Researcher: The surface in question on phosphatidylethanolamine-binding protein is made of several loops, a few strand residues and a helix near the C-terminus. The binder is a nanobody.

The target sequence is: MATGENTANKFKEYEVVPDVIPKAPSAFIKIDFKGGVSANLGNELTPRQVKDVPSVDWEADSSALYTLVKTDPDAPSRTDPKFREWHHWLVVNIPGKDVSQGETLSEYVGCGPPPNTGLHRYVYLVYKQSGKISDKEHGHLTNRSGDNRGGWSIAKFAAKHHLGDPVAGNFFQAQFDDYVPELYKQLGA

The starting nanobody is: QVQLVESGGGLVQTGGSLRLSCAASGRLFGLMAMGWFRQAPGKEREFVSSITWSGGRTFYANSVKGRFTISRDNAKNTVYLQMNSLKAEDTAVYYCAAQYVMYNNPNQEDFVDYWGQGTQVTVSS

Predicted structure:
């Protein structure tokens, strides 16, 4: 069972701190995908296994609003991350832990690591909001385009909206598989 | 690995036309956005034109709109740049560029994943 100390230790071990955020979350996000696989602090999953939006759960205050993000700091690769970060999912104003009732700013995109770029870290973070947020400059990004997804920073977004440090996190790693071309077709239609 | 090989450059008089071709090798060519950049001596490389993998959207720098046309033939793994009404200012090395659709920012050099070696276009008076 992952603990808060184990979560923070894994974020440091895999260098998610400081590559993505300056301070590790202390709590765990439960992330389950169709087909019975889960993210567990750095395990390897395949793009095909994670193509559909997962169920996500954390210890949430039922009276609070939350922000959830999925982001890849390793675009196009961990050794040359010139598009750090490429964000895959961004939902704000989530009441408690009911992600479906939040406001989706960036629709879920599965993992699309290019061939011969090795493992990419796919990082999930939850932030507790102090009040409702709106970001008309960000707008709404569909899962039919990669526009405005890359060169992004969760740390800058959190600073812009005064989100503080993440309260919960998790991550997994993935590399190219035969689903990735299907995702590329989805994003280039 | 994707490799891009340009052809069709050369010397042409002002007002003339050239057609550049970029032959691509690699298994994912049909899933890449393609484009052309150019670099004149002593200047920074600049965006010329790009086309999405489906061919449904094309983009042009203001300096070439109405004169240049980009197209692609995915069956032949080739992208073309038809350059008409050429001016002395079009003299440059022209580079074919490819970008994975995941990182689709077609107008920006920083998002290009693969470059060709370039082909010289010289427009003389």
């Amino acid at each position: 069972m992952a603990t808060g100390e184990n979560t923070a230790n894994k974020f440091k071990e895999y260098e998610v701190v400081p590559d993505v955020i300056p301070k590790a979350p202390s709590a765990f996000i439960k992330i389950d995908f169709k087909g019975g696989v889960s993210a567990n602090l750095g395990n390897e999953l395949t793009p095909r296994q994670v193509k559909d939006v997962p169920s996500v759960d954390w210890e949430a205050d039922s009276s609070a609003l939350y922000t959830l993000v999925k982001t890849d700091p390793d675009a196009p690769s961990r050794t040359d991350p010139k598009f750090r970060e490429w964000h895959h999912w961004l939902v704000v104003n989530i009441p408690g832990k009911d992600v479906s009732q939040g406001e989706t700013l960036s629709e879920y995109v599965g993992c699309g690591p290019p061939p011969n770029t090795g493992l990419h870290r796919y990082v999930y973070l939850v932030y507790k909001q102090s009040g409702k947020i709106s970001d008309k400059e960000h707008g709404h990004l569909t899962n039919r385009s990669g526009d405005n997804r890359g060169g992004w920073s969760i740390a800058k977004f959190a600073a812009k909206h005064h989100l503080g440090d993440p309260v919960a996190g998790n991550f997994f790693q993935a590399q190219f598989d035969d689903y990735v071309p299907e995702l590329y077709k989805q994003l280039g239609a | 690995q994707v490799q891009l090989v340009e052809s069709g450059g050369g010397l042409v008089q002002t007002g003339g036309s050239l057609r550049l071709s970029c032959a691509a090798s690699g298994r994912l060519f049909g899933l890449m956005a393609m484009g052309w950049f150019r670099q004149a001596p002593g200047k920074e490389r600049e965006f010329v034109s790009s086309i999405t993998w489906s061919g449904g959207r094309t983009f042009y720098a203001n300096s070439v709109k109405g004169r240049f046309t980009i197209s692609r033939d995915n069956a032949k793994n080739t992208v073309y740049l038809q350059m008409n009404s050429l001016k002395a200012e079009d003299t440059a090395v022209y580079y074919c560029a490819a970008q994975y659709v995941m990182y689709n920012n077609p107008n920006q050099e920083d998002f290009v994943d693969y470059w060709g070696q370039g082909t010289q276009v010289t427009v003389s008076s």

Modeller: All structures and binding effects here come from prediction rather than measurement. Numbering runs sequentially along each chain, not by an antibody scheme.

Researcher: What does A33N do in the binder's CDR1?

Modeller: It is predicted to be tolerated, with no gain, so the start remains the incumbent. A methyl becomes a polar amide, but neither design has a reliable placement on the target, so there are no contacts to compare.

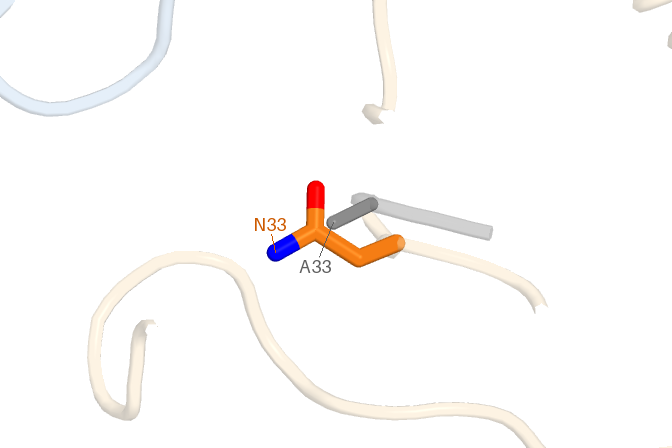
A33N has no target residue near enough to draw; close-ups show old side chains in gray, new ones in orange and target residues in blue. Throughout, dashed lines are the polar contacts of just the one model drawn; the text counts only contacts that most of the models share.

Researcher: And R57F, in CDR2?

Modeller: This mutant is predicted to bind worse and is dropped. An aromatic ring replaces a positive charge, but without a dependable pose the cause is unclear.

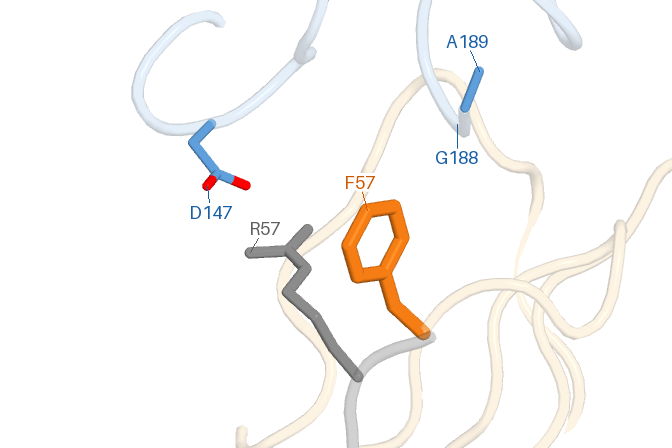
R57F is shown with target D147, G188 and A189.

Researcher: What about S54R/Y103F/N104L?

Modeller: Predicted binding is about level, and the incumbent stays. CDR2 gains a charge and CDR3 becomes more hydrophobic, without settling where the binder sits.

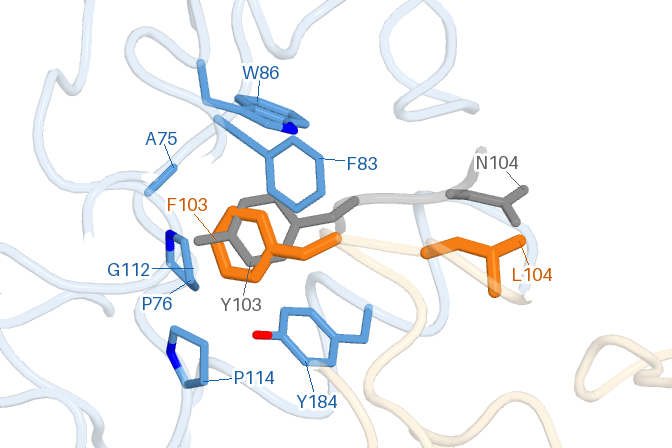
Y103F and N104L appear with target residues including F83, W86, P114 and Y184.

Researcher: How does V101K fare in CDR3?

Modeller: It underperforms in silico and is discarded. Lysine's charge may suit this position less than a compact hydrophobe does, though no trustworthy contacts confirm that.

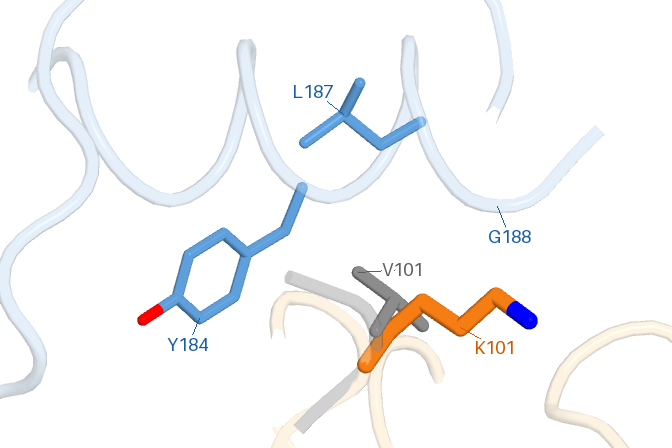
V101K is shown with target Y184, L187 and G188.

Researcher: What about Y103I?

Modeller: The swap is predicted to be tolerated, but is not kept. With either the aromatic ring or the branched aliphatic chain, the placement is uncertain.

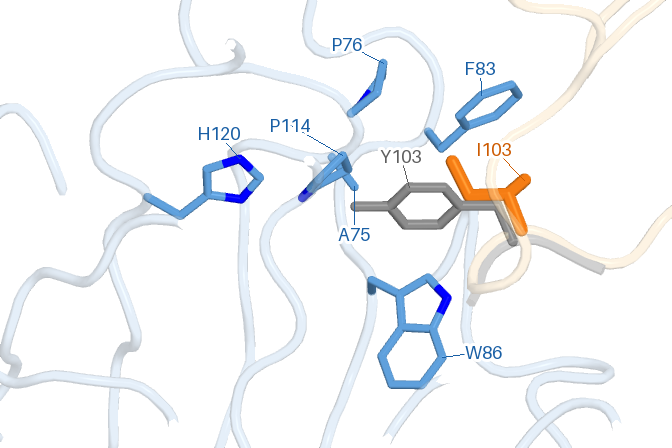
Y103I appears with target residues including P76, F83 and W86.

Researcher: And L28W/N104D/F111Y?

Modeller: Expected binding hardly changes, so the start stays. A bigger side chain in CDR1, plus an acid and a hydroxyl in CDR3, leaves the pose unresolved.

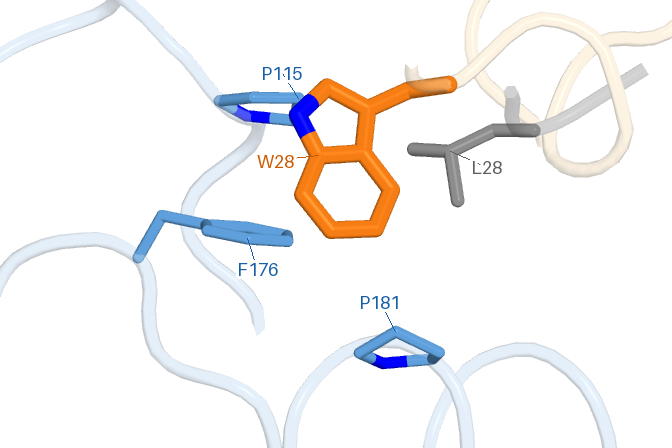
L28W is shown with target P115, F176 and P181.

Researcher: What comes of R57Y/Y103D/D110L?

Modeller: The combination is predicted to be damaging and is dropped. It removes a positive charge from CDR2 and relocates a negative one within CDR3. No single swap can be blamed, and the interface remains undefined.

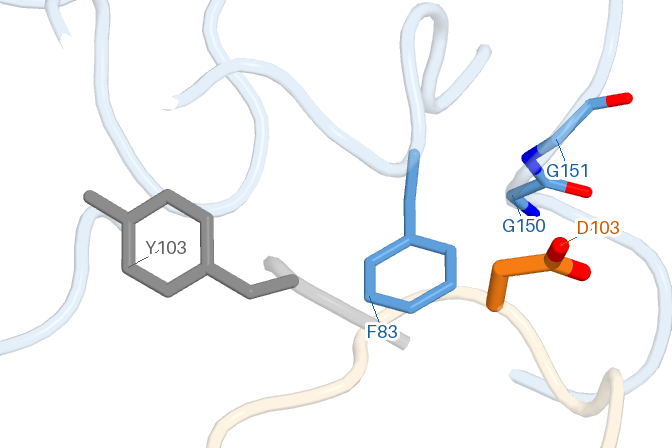
Y103D appears with target F83, G150 and G151, the old binder overlaid on the new pose.

Researcher: And D110G alone?

Modeller: It is about even with the incumbent in silico and is not adopted. Glycine removes the acid and frees the backbone, but no convincing pose emerges.

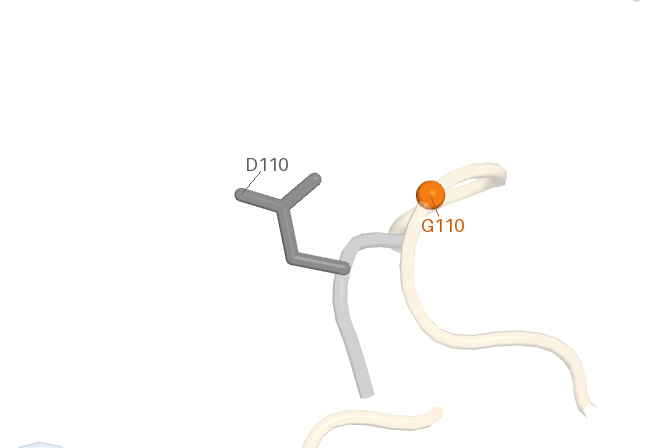
D110G is shown with no target residue in drawing range.

Researcher: What does M102E do in CDR3?

Modeller: This mutant is expected to be a weaker binder and is set aside. The position may prefer a hydrophobic chain to a carboxylate, although neither model is reliable enough to show why.

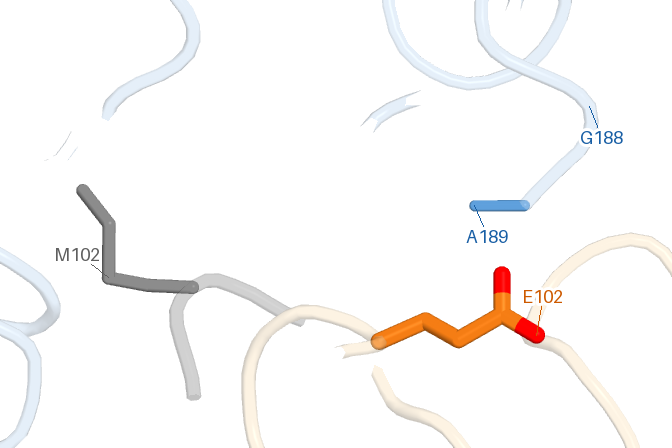
M102E appears with target G188 and A189, the old binder overlaid on the new pose.

Researcher: And F111W, in the same loop?

Modeller: It is predicted to be tolerated, and the incumbent holds. Enlarging the aromatic side chain leaves the placement in doubt.

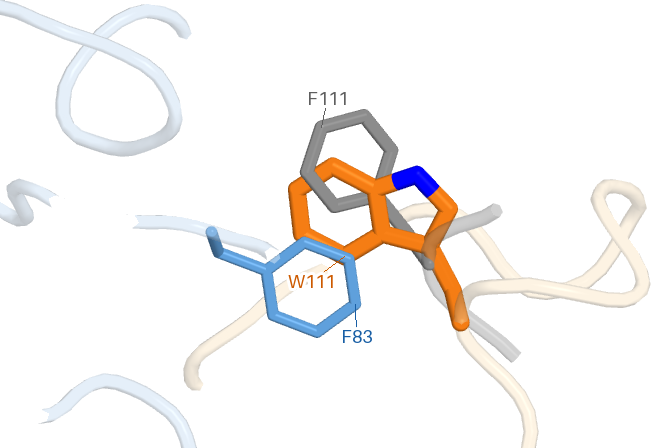
F111W is shown with target F83.

Researcher: What about L31M/G55R/R57F?

Modeller: This mutant is predicted to bind better and becomes the incumbent. A well-defined pose now appears. In CDR1, M31 lies against target P115, F176, V180, P181 and Y184, a largely nonpolar patch that flexible methionine may fit better than branched leucine.

In CDR2, R55 rests against target G188 and A189, with a hydrogen bond between its backbone and that of A189. F57 only grazes target G188. Since R57F alone is predicted to be damaging, the other swaps are likelier sources of the gain, but neither is isolated. All three carry forward.

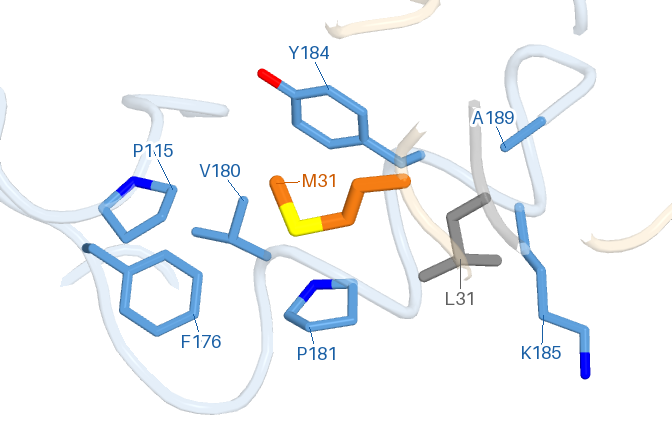
L31M appears with target residues including P115, F176, V180 and Y184.

Researcher: What happens with M102P?

Modeller: It is predicted to bind far worse and is rejected. In the incumbent, M102 nestles against target W86, G112, Y184 and L187, and its backbone hydrogen-bonds to W86. With proline, the reliable pose is lost. Proline has less reach, restricts the backbone and lacks an amide hydrogen, so it plausibly disturbs both the packing and the geometry of that bond.

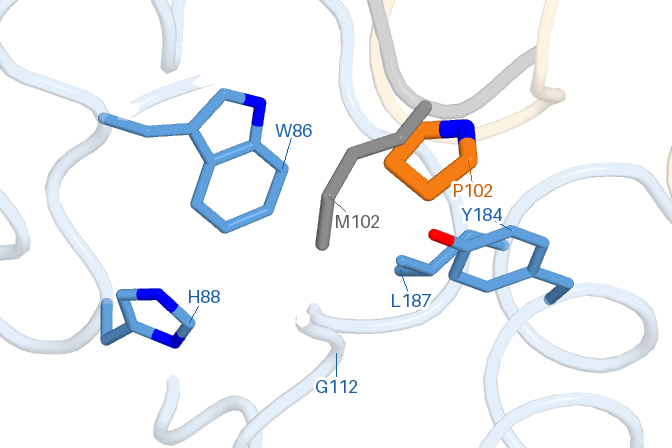
M102P is shown with target W86, H88, G112, Y184 and L187.

Researcher: And P106K, further along CDR3?

Modeller: The swap is predicted to be advantageous and joins the incumbent. Neither proline nor lysine holds a steady target contact in this comparison, so contacts do not explain the gain. Releasing proline's constraint on the loop is one possibility.

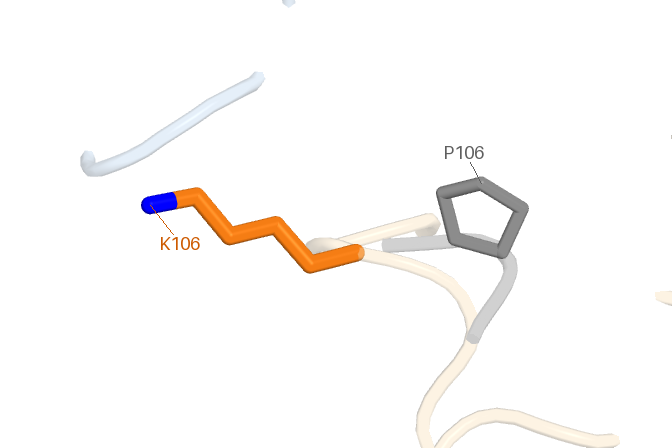
P106K is shown with the old binder overlaid on the new pose and no target residue in range.

Researcher: What does F57Y do?

Modeller: Predicted binding is essentially unchanged, so F57 stays. The phenylalanine has no persistent contact in this incumbent, and tyrosine merely brushes target G188. At the rim of the interface, the extra hydroxyl seems to have little to do.

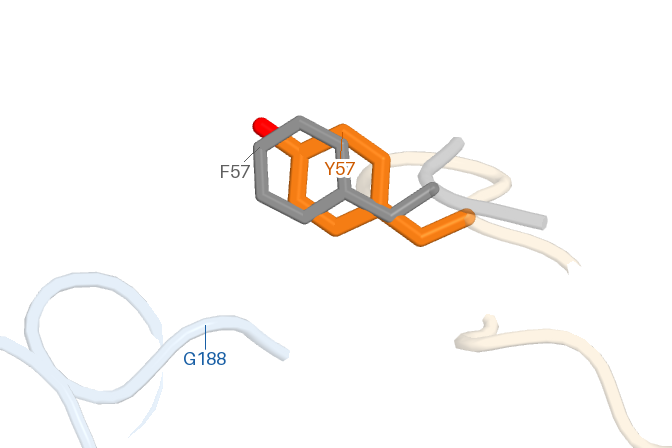
F57Y appears with target G188.

Researcher: And W53R, also in CDR2?

Modeller: It is far inferior by the score and is dropped. W53 makes only glancing contact with target A189, yet with arginine the binder can no longer be placed reliably. That contact hardly explains so large a loss. Tryptophan may instead support the shape of the binding loops.

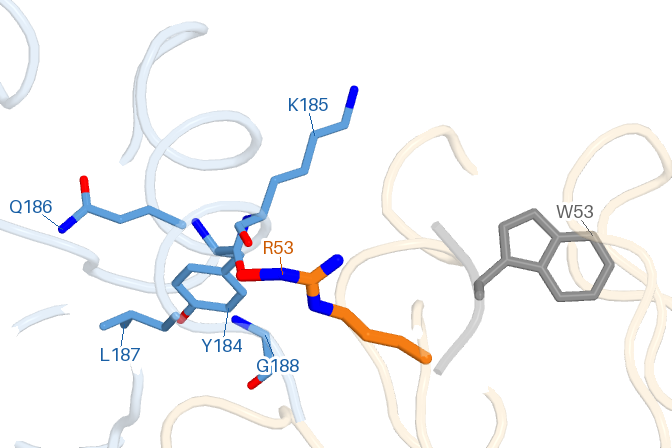
W53R is shown with target Y184 through G188.

Researcher: What about Q99I, at the base of CDR3?

Modeller: It outperforms the incumbent in silico and replaces it. Neither side chain steadily touches the target, but contacts shift elsewhere. Binder F29 now meets target P115, while binder L28 leaves target P115 and F176. Binder N105 gains contact with target D147. Binder R55 trades its backbone-to-backbone bond with target A189 for a side-chain bond to that residue's backbone. The β-branched isoleucine may act indirectly, by adjusting how the loops sit.

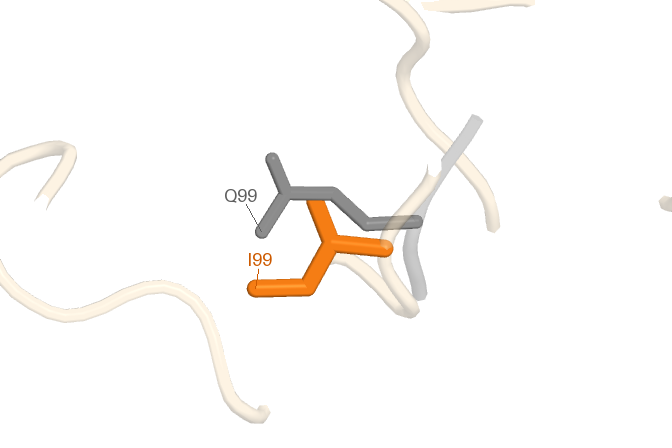
Q99I is shown with no target residue close enough to draw.

Researcher: And D110A?

Modeller: This mutant is expected to be a far weaker binder, so D110 stays. The aspartate only skims target F83, yet alanine leaves the pose uncertain. The acid might help hold CDR3 in its bound shape, which the target contacts cannot establish. D110G is predicted to be tolerated in the starting design, but there it has no defined pose to disrupt.

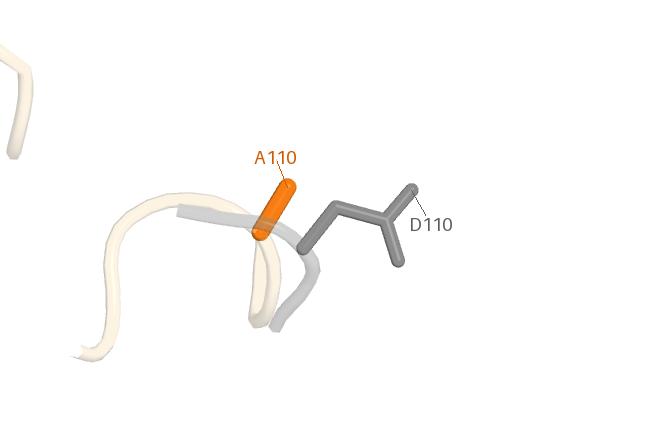
D110A is shown with no target residue in drawing range.

Researcher: Which design comes out best overall?

Modeller: The one carrying L31M/G55R/R57F/Q99I/P106K. It is predicted to bind far better than the start, with a confidently modelled interface.

Its sequence is: QVQLVESGGGLVQTGGSLRLSCAASGRLFGMMAMGWFRQAPGKEREFVSSITWSRGFTFYANSVKGRFTISRDNAKNTVYLQMNSLKAEDTAVYYCAAIYVMYNNKNQEDFVDYWGQGTQVTVSS

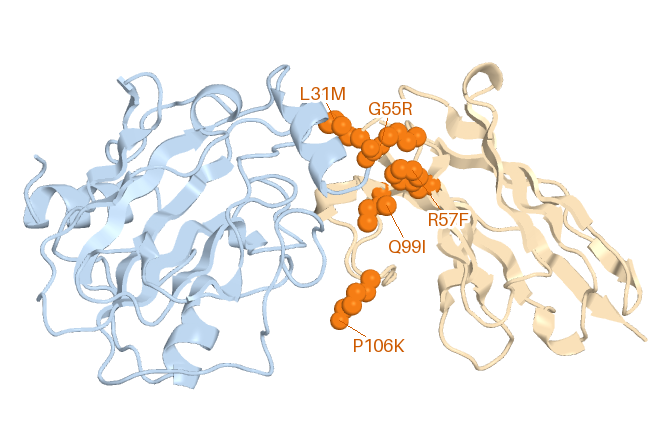
The final complex has the target in pale blue and the binder in pale orange, with side chains that differ from the start as orange spheres.

Researcher: So what does this target want from a binder?

Modeller: The predictions favor a hydrophobic and aromatic center. Flexible, nonpolar M31 covers the target patch from P115 and F176 to Y184. Binder M102 reaches target W86, G112 and the helix residues L183, Y184 and L187, while its backbone bonds to W86. Around them, binder Y100 meets target P114, P115 and Y184, and binder V101 meets target G188 and A189. Binder Y103 lies against target P76, F83 and W86, and binder F111 against target F83, G150 and G151, though neither ring is shown to be essential.

Polar groups suit the edges. Binder R55 hydrogen-bonds to the target backbone at K185 and A189. In this final model, binder N105 and K106 both touch target D147 and hydrogen-bond to N148.

The predictions also favor keeping binder W53, I99 and D110, despite their scant or absent target contact. They argue against lysine at 101, glutamate or proline at 102, arginine at 53 and alanine at 110.